Student: How does a nanobody grip a surface where greasy strand residues lie beside helices rich in glutamate and lysine? The target is a DUF4160 domain-containing protein from Bacteroidota: MPTLFIIFGLRFYFYADEHLPIHIHIENGDGRAKINIDPIKTVYNKGIKPQDIKKAIRIIETYQDEIIEKWNEFHGE

The starting nanobody, numbered sequentially, is: EVQLVESGGGLVKPGGSLRLSCAASGFTFSILLRFWFRQAPGKEREFVSAILRNGITFYADSVKGRFTISRDNAKNSLYLQMNSLRAEDTAVYYCVTLVNGPRLFENYWGQGTLVTVSS

Structure prediction before any mutation:
């Protein structure tokens, strides 16, 4: 499961298994969450604080195109 | 060849200021974001500050209000203005650049610059 990047103690990564819609996983010491990328939407949040989810969304918004590009490259699209 | 060279570290008294610089060269890129990390003796590396491609900035709680990250894209340079320095800010400071690599995002690290805050 490759890590895309780590910021604020949040690890942003893909699972090895490919499942649409395009999504990214995040985790920290408090928990983990799954966020769809197109459109950007929290699928679930298990323990990550609201302020950290907000930071994660800002990062995903900023790099949405690059995240989609990496999803496609990693999953053979 | 990719190079990140930090400068501006040194010895300063508590309450003082320092400005760190990081010159970047040799990137064939898309640079995604730039960071400062630090490592104090006997501790793990910790996040200090980041600046996103769109100019949005983030800070560790321990430095918020005292440190300011900035950049000069024309010079490929990253800066950290450190004010109101404290003994706990003593560390080696690292410039880090995340790029959009061919399969994954890739981090490049500088060699670090030492900041010592002591009477």
């Amino acid at each position: 499961m490759p890590t895309l990047f780590i910021i604020f103690g949040l690890r942003f990564y893909f699972y090895a298994d490919e499942h649409l819609p395009i999504h990214i996983h995040i985790e920290n010491g408090d928990g983990r969450a799954k966020i769809n990328i197109d459109p950007i939407k929290t699928v679930y949040n298990k323990g990550i604080k609201p302020q950290d989810i907000k930071k994660a969304i800002r990062i995903i918004e900023t790099y949405q195109d690059e995240i989609i590009e990496k999803w496609n490259e990693f999953h053979g699209e | 060849e990719v190079q990140l060279v930090e400068s501006g570290g040194g010895l300063v008294k508590p309450g003082g200021s320092l400005r760190l610089s990081c010159a970047a060269s040799g990137f064939t890129f898309s640079i995604l974001l730039r960071f400062w990390f630090r490592q104090a003796p006997g501790k793990e590396r910790e996040f200090v500050s980041a600046i996103l491609r769109n100019g949005i900035t983030f800070y560790a709680d321990s430095v918020k209000g005292r440190f300011t990250i900035s950049r000069d894209n024309a010079k490929n340079s990253l800066y950290l203005q450190m004010n109101s320095l404290r003994a706990e800010d003593t560390a080696v400071y690292y410039c880090v650049t995340l790029v959009n690599g061919p399969r994954l995002f890739e981090n490049y690290w500088g060699q670090g610059t030492l900041v010592t805050v002591s009477s």

Tutor: It has to cover nonpolar groups without stranding charges away from water. Every structure and binding effect we discuss is a computed judgment, not a measurement.

Student: Take the binder swap R103->Y, in CDR3. Is predicted binding stronger or weaker?

Tutor: Neither; about equal. Arginine and tyrosine both just graze target K70 and E73, so this side chain probably matters little. The start remains the incumbent, our best design so far.

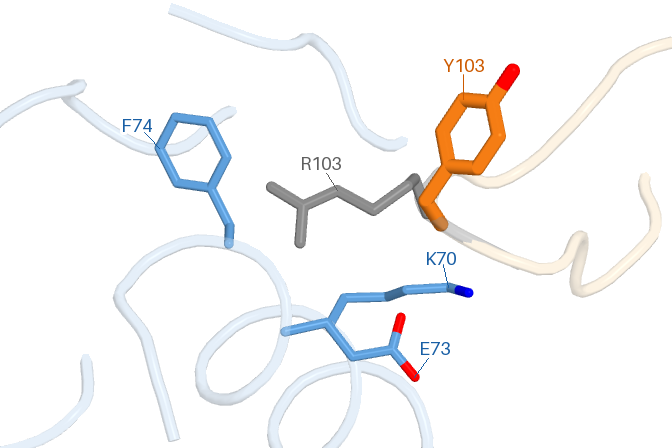
R103->Y near target K70, E73 and F74, with the old side chain gray, the new one orange and target residues blue. These views use one predicted model apiece and draw its polar contacts as dashes; the discussion ignores those that don't recur across predictions.

Student: Is F35->M, in CDR1, an upgrade or a downgrade?

Tutor: A predicted upgrade. Phenylalanine hardly reaches target I7, whereas methionine rests against it, and binder F58 gains contact with target K55. A flexible chain may fit this strand better than a rigid ring. This mutant becomes the incumbent.

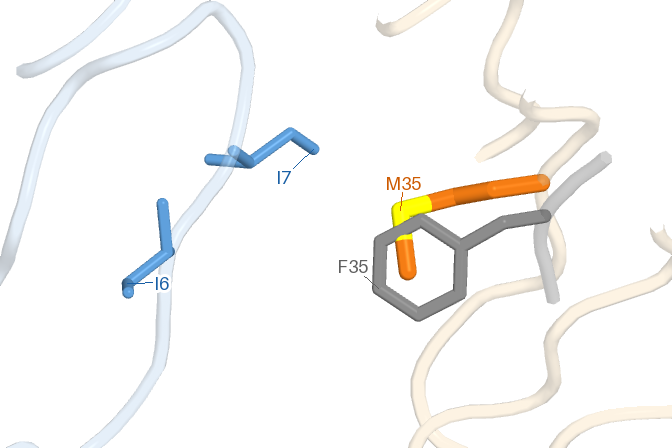
F35->M beside target I6 and I7.

Student: Does L32->W, in CDR1, bring stronger binding than the incumbent's?

Tutor: No, modelled binding weakens. Tryptophan keeps leucine's contacts with target Y63 and E66, reaches F5 and I67, and hydrogen-bonds to E66. But binder F105 loses target E66 and I67, and binder N100 loses its hydrogen bond to target E69. The big ring may crowd CDR3.

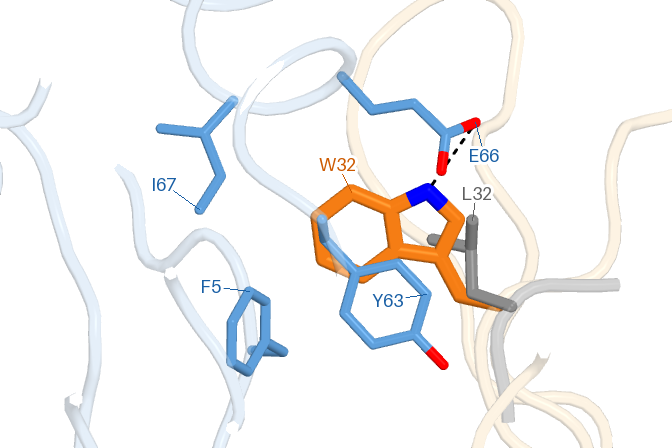
L32->W among target F5, Y63, E66 and I67.

Student: Should F105->Y, in CDR3, go into affinity maturation?

Tutor: No; it is predicted to undermine binding. Phenylalanine nestles among target L4, F5, E66, I67 and K70. Tyrosine hydrogen-bonds to the E66 backbone but gives up packing against E66 and I67, while binder N100 loses target E69. The hydroxyl seems a poor trade for close nonpolar contact.

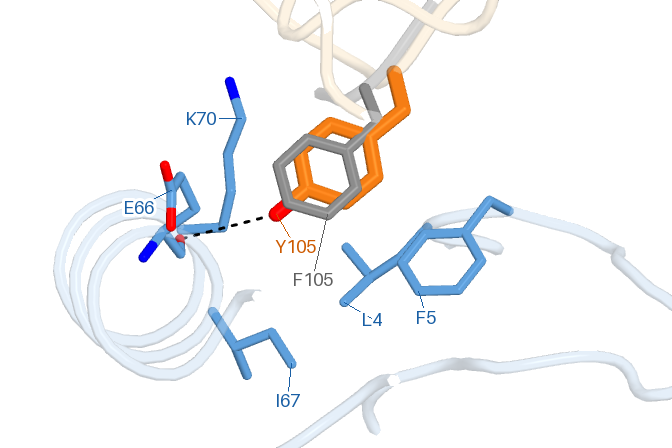
F105->Y among target L4, F5, E66, I67 and K70.

Student: True or false: F105->E would cost some binding.

Tutor: True, a loss is predicted. The ring's packing disappears, and glutamate offers only a backbone hydrogen bond with target L4. Binder L104 gains contacts, but M35 and N100 lose theirs with target I7 and E69, respectively. A carboxylate probably suits this greasy pocket poorly.

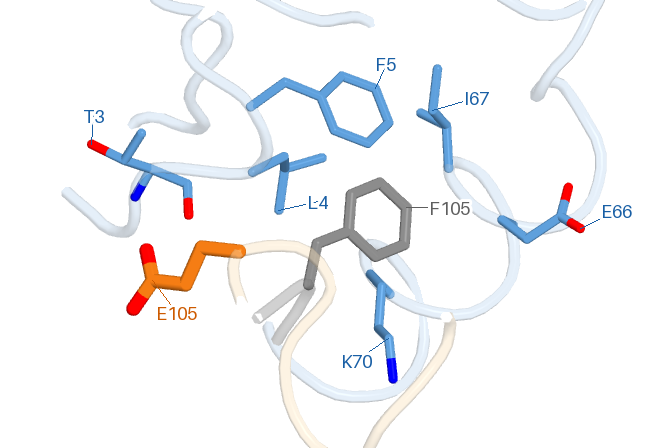
F105->E with target L4, F5, E66, I67 and K70.

Student: Does A50->Y, in CDR2, leave binding unchanged?

Tutor: No, computed binding goes down. Alanine only brushes target I7. There may be no room for tyrosine, but the mutant cannot be placed reliably, so that is a guess.

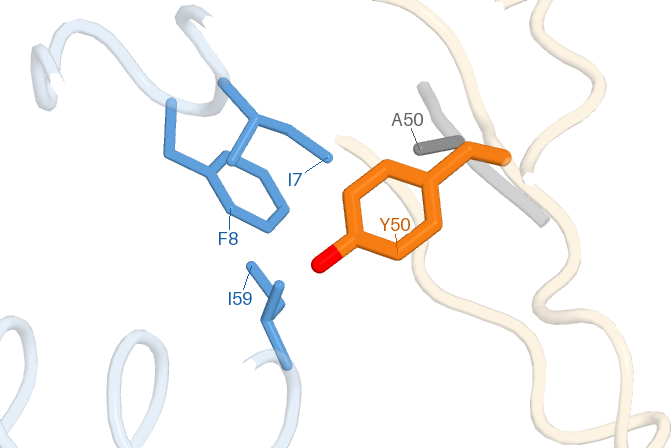
A50->Y near target I7, F8 and I59.

Student: Pick the word for binding with L98->M, in CDR3: stronger or weaker?

Tutor: Stronger, by prediction, and the swap is kept. Both residues lean on target F5, but now binder L104 meets target L4, and binder F105 forms a backbone hydrogen bond with L4 while releasing target I67. Methionine may let the loop settle along the strand.

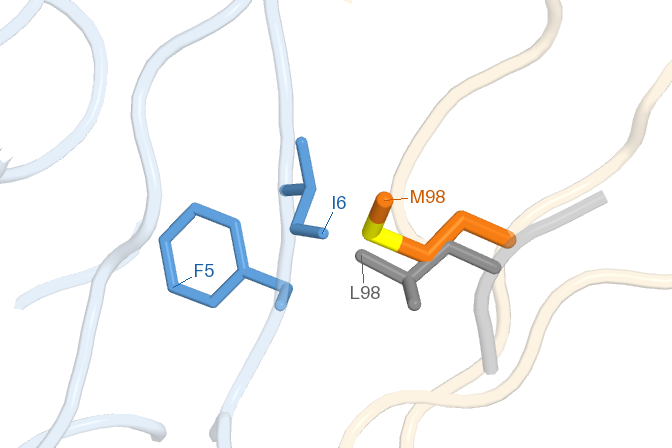
L98->M beside target F5 and I6.

Student: Are N54->L and F58->L in CDR2, together with M98->V, an upgrade or a downgrade?

Tutor: A predicted downgrade. Binder F58 lay against target F8, K55 and R58; leucine shifts to I7 and I59. Valine loses target F5, and the backbone bond to target L4 goes. Binder position 54 has little contact either way. Smaller side chains may cover the strand less well, but no single swap can be blamed.

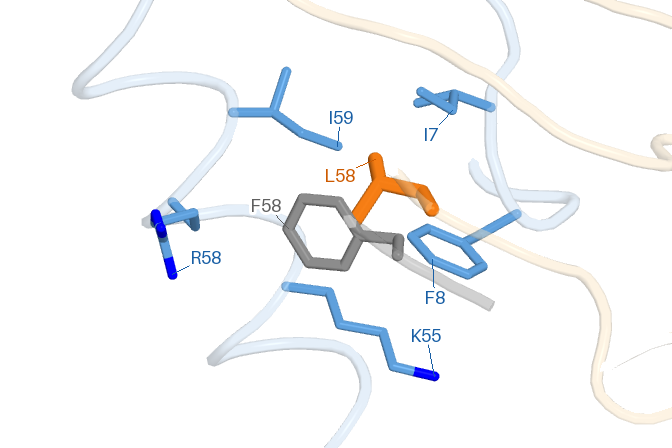
F58->L with target I7, F8, K55, R58 and I59.

Student: Does L52->M, in CDR2, strengthen binding?

Tutor: No, predicted binding weakens. Methionine keeps target I59 and T62 and adds Y63, yet binder L33 loses Y63 and binder F58 loses target R58. The longer chain may gain at its neighbors' expense.

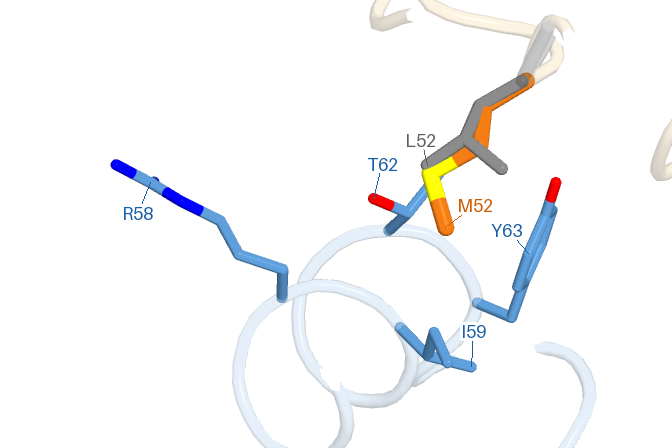
L52->M near target R58, I59, T62 and Y63.

Student: With binder M98 now in place, should F105->Y go forward?

Tutor: No; it is predicted to undermine binding severely. Phenylalanine supplies packing around target F5 and the backbone bond to L4. The mutant has no trustworthy modelled arrangement, so contacts cannot explain the size of the drop.

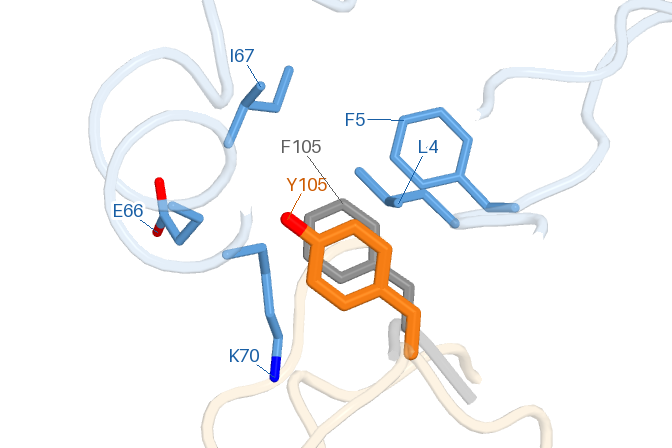
F105->Y with target L4, F5, E66, I67 and K70.

Student: True or false: L33->T in CDR1, with R103->W and F105->L, would cost binding.

Tutor: True, in the prediction. Threonine keeps target I7 but trades packing against Y63 for a hydrogen bond. Tryptophan stays peripheral. Binder L105 holds target L4 and F5 but misses E66 and K70. Lost packing is a plausible cause, though the swaps are not separated.

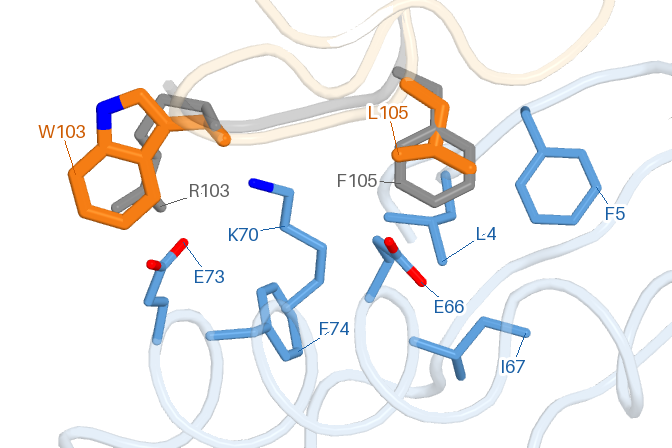
F105->L and R103->W near target L4, F5, E66, K70 and E73.

Student: Does G101->S, in CDR3, leave binding unchanged?

Tutor: No, predicted binding rises sharply, giving a new incumbent. Both residues hydrogen-bond to target K70 through their backbone, and binder F105 regains target I67. That hardly explains so large a gain; perhaps serine, being less flexible than glycine, steadies the loop.

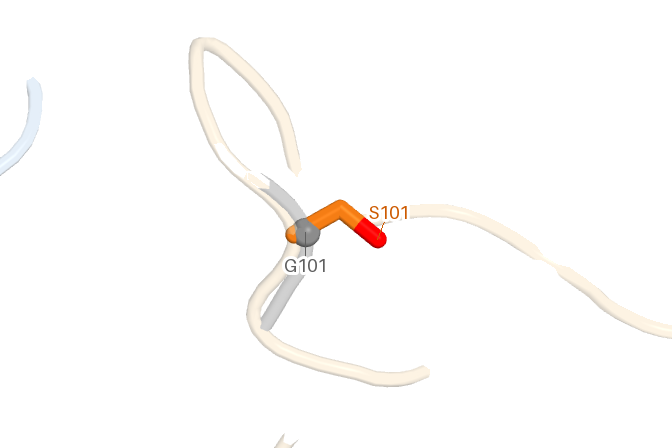
G101->S, with no target residue close enough to draw.

Student: With L33->I, N54->L and, in CDR3, L104->I, is binding stronger or weaker?

Tutor: Stronger, as modelled, and all three carry forward. Binder position 33 still touches target I7 and Y63, and 104 still touches target L4, while 54 loses a hydrogen bond to target T62. The isoleucines might fit more snugly, but the contacts neither explain the gain nor assign credit.

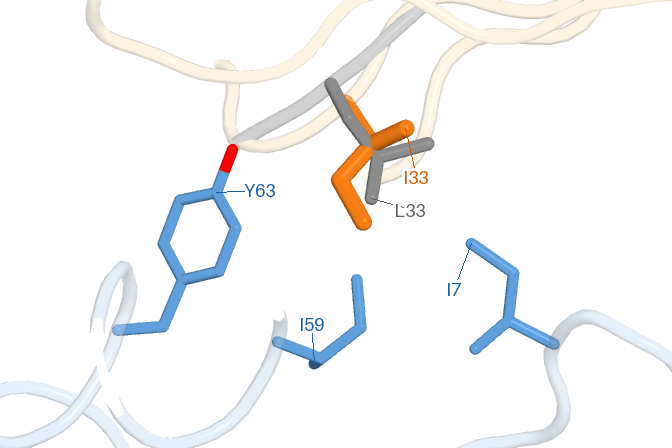
L33->I among target I7, I59 and Y63.

Student: Is I33->D an upgrade or a downgrade?

Tutor: A large predicted downgrade. Isoleucine bridges target I7 and Y63. Aspartate keeps Y63 and hydrogen-bonds to it, but abandons I7. That bond probably cannot repay the cost of pulling a charge out of water.

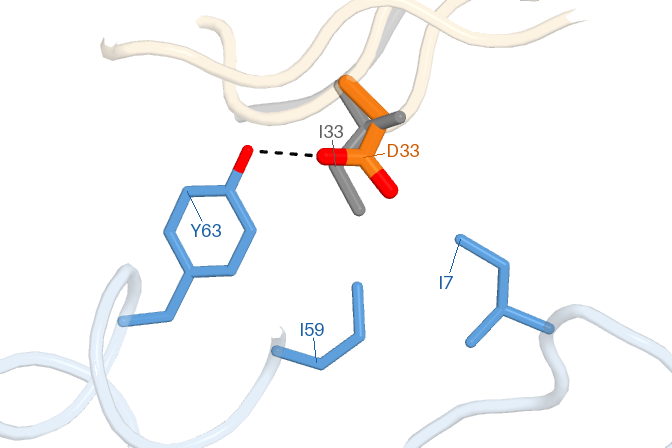
I33->D among target I7, I59 and Y63.

Student: Does I104->W bring stronger binding?

Tutor: No, it is expected to weaken. Either side chain rests on target L4, so the contacts offer no clear reason. The bulky ring may simply sit less comfortably beside the strand.

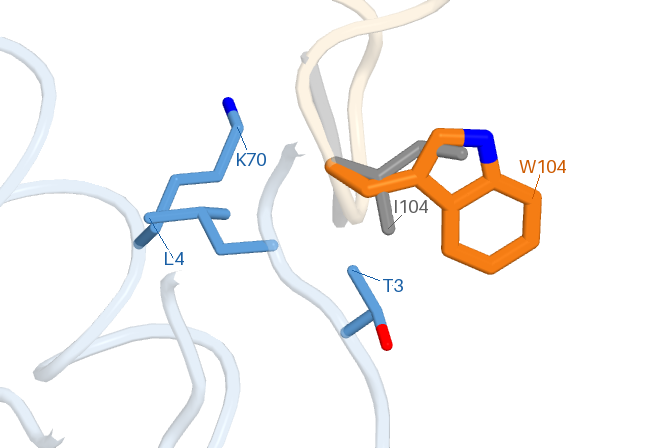
I104->W near target T3, L4 and K70.

Student: Should R53->Y in CDR2, with N100->H and I104->D in CDR3, enter affinity maturation?

Tutor: No; predicted binding falls steeply. In the incumbent, R53 forms a salt bridge with target E66, N100 hydrogen-bonds to target E69 and K70, and I104 covers target L4. The swaps put all of these at risk, but the mutant's placement is too uncertain to say which fail.

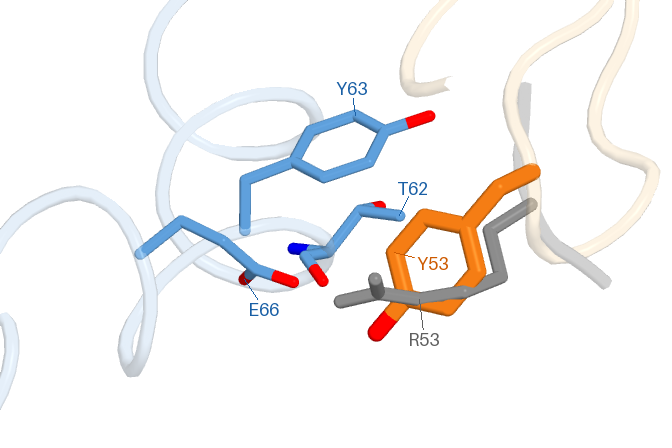
R53->Y near target T62, Y63 and E66, with the mutant laid onto the incumbent's pose.

Student: True or false: R53->T alone would cost binding.

Tutor: True, and the predicted loss is large. Threonine keeps the contacts with target Y63 but loses the E66 salt bridge and a hydrogen bond to the T62 backbone. Binder N100 also lets go of target E69. Arginine's reach and charge both appear useful against this helix.

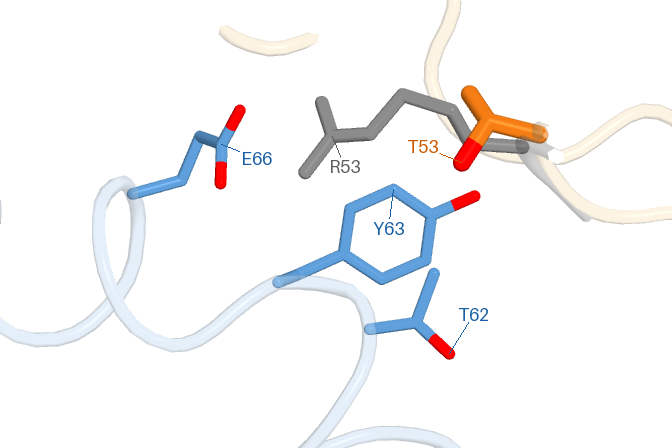
R53->T beside target T62, Y63 and E66.

Student: Does M98->L leave binding unchanged?

Tutor: No, computed binding drops a long way. Leucine still meets target F5, but binder I104 loses target L4, binder F105 trades its backbone bond with L4 for packing, and binder N100 loses target E69. This supports the idea that methionine helps position CDR3.

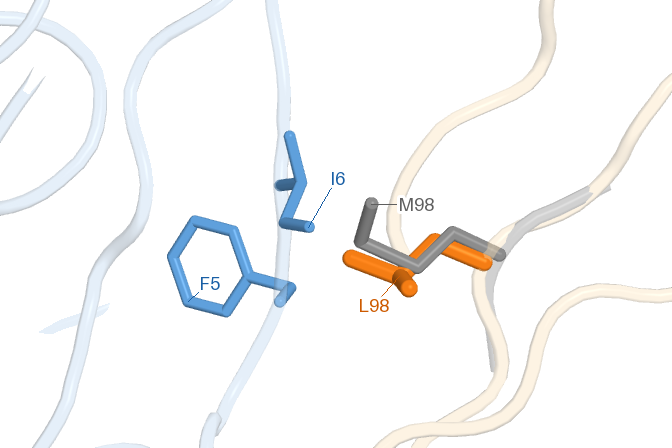
M98->L beside target F5 and I6.

Student: Stronger or weaker for R53->T, M98->Y and I104->L together?

Tutor: Far weaker, by prediction. Tyrosine keeps target F5 and adds a hydrogen bond to the I6 backbone, but the E66 salt bridge and L4 backbone bond vanish, and binder residue 104 shifts from target L4 to P2. R53->T was very costly alone, so it may account for much of this.

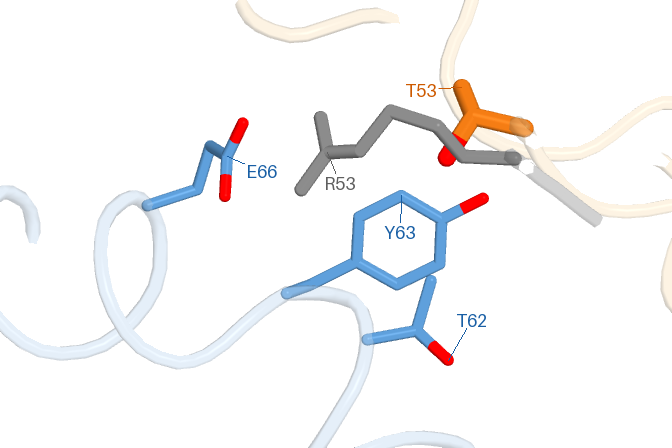
R53->T in the combined mutant, near target T62, Y63 and E66.

Student: Which design ranks highest overall?

Tutor: The one carrying L33->I, F35->M, N54->L, L98->M, G101->S and L104->I. It is predicted to bind far better than the start, with a confidently modelled interface: EVQLVESGGGLVKPGGSLRLSCAASGFTFSILIRMWFRQAPGKEREFVSAILRLGITFYADSVKGRFTISRDNAKNSLYLQMNSLRAEDTAVYYCVTMVNSPRIFENYWGQGTLVTVSS

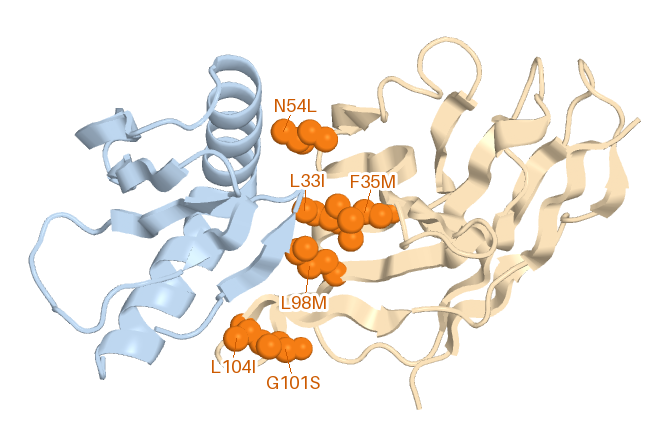
The final complex, with the target pale blue, the binder pale orange and side chains that differ from the start as orange spheres.

Student: So what does this target want from a binder?

Tutor: The predictions favor well-fitted nonpolar side chains along the target's strand and adjoining loop: binder I104 on L4, M98 on F5, I33 and M35 on I7, and F47 and F58 on F8. Binder F105 spans strand and helix while its backbone bonds to target L4.

On the helix, they favor binder L32 and L52 around target Y63, a long, positive R53 for target E66, and hydrogen bonds from binder N100 to target E69 and K70, with serine rather than glycine next door at 101.

They disfavor acids at binder 33 or 105, a hydroxyl on the 105 ring, bulky aromatics at 32, 50 or 104, leucine at 98 and a short, neutral residue at 53. Above all, avoid gaining one contact by dislodging the neighbors that already carry the interface.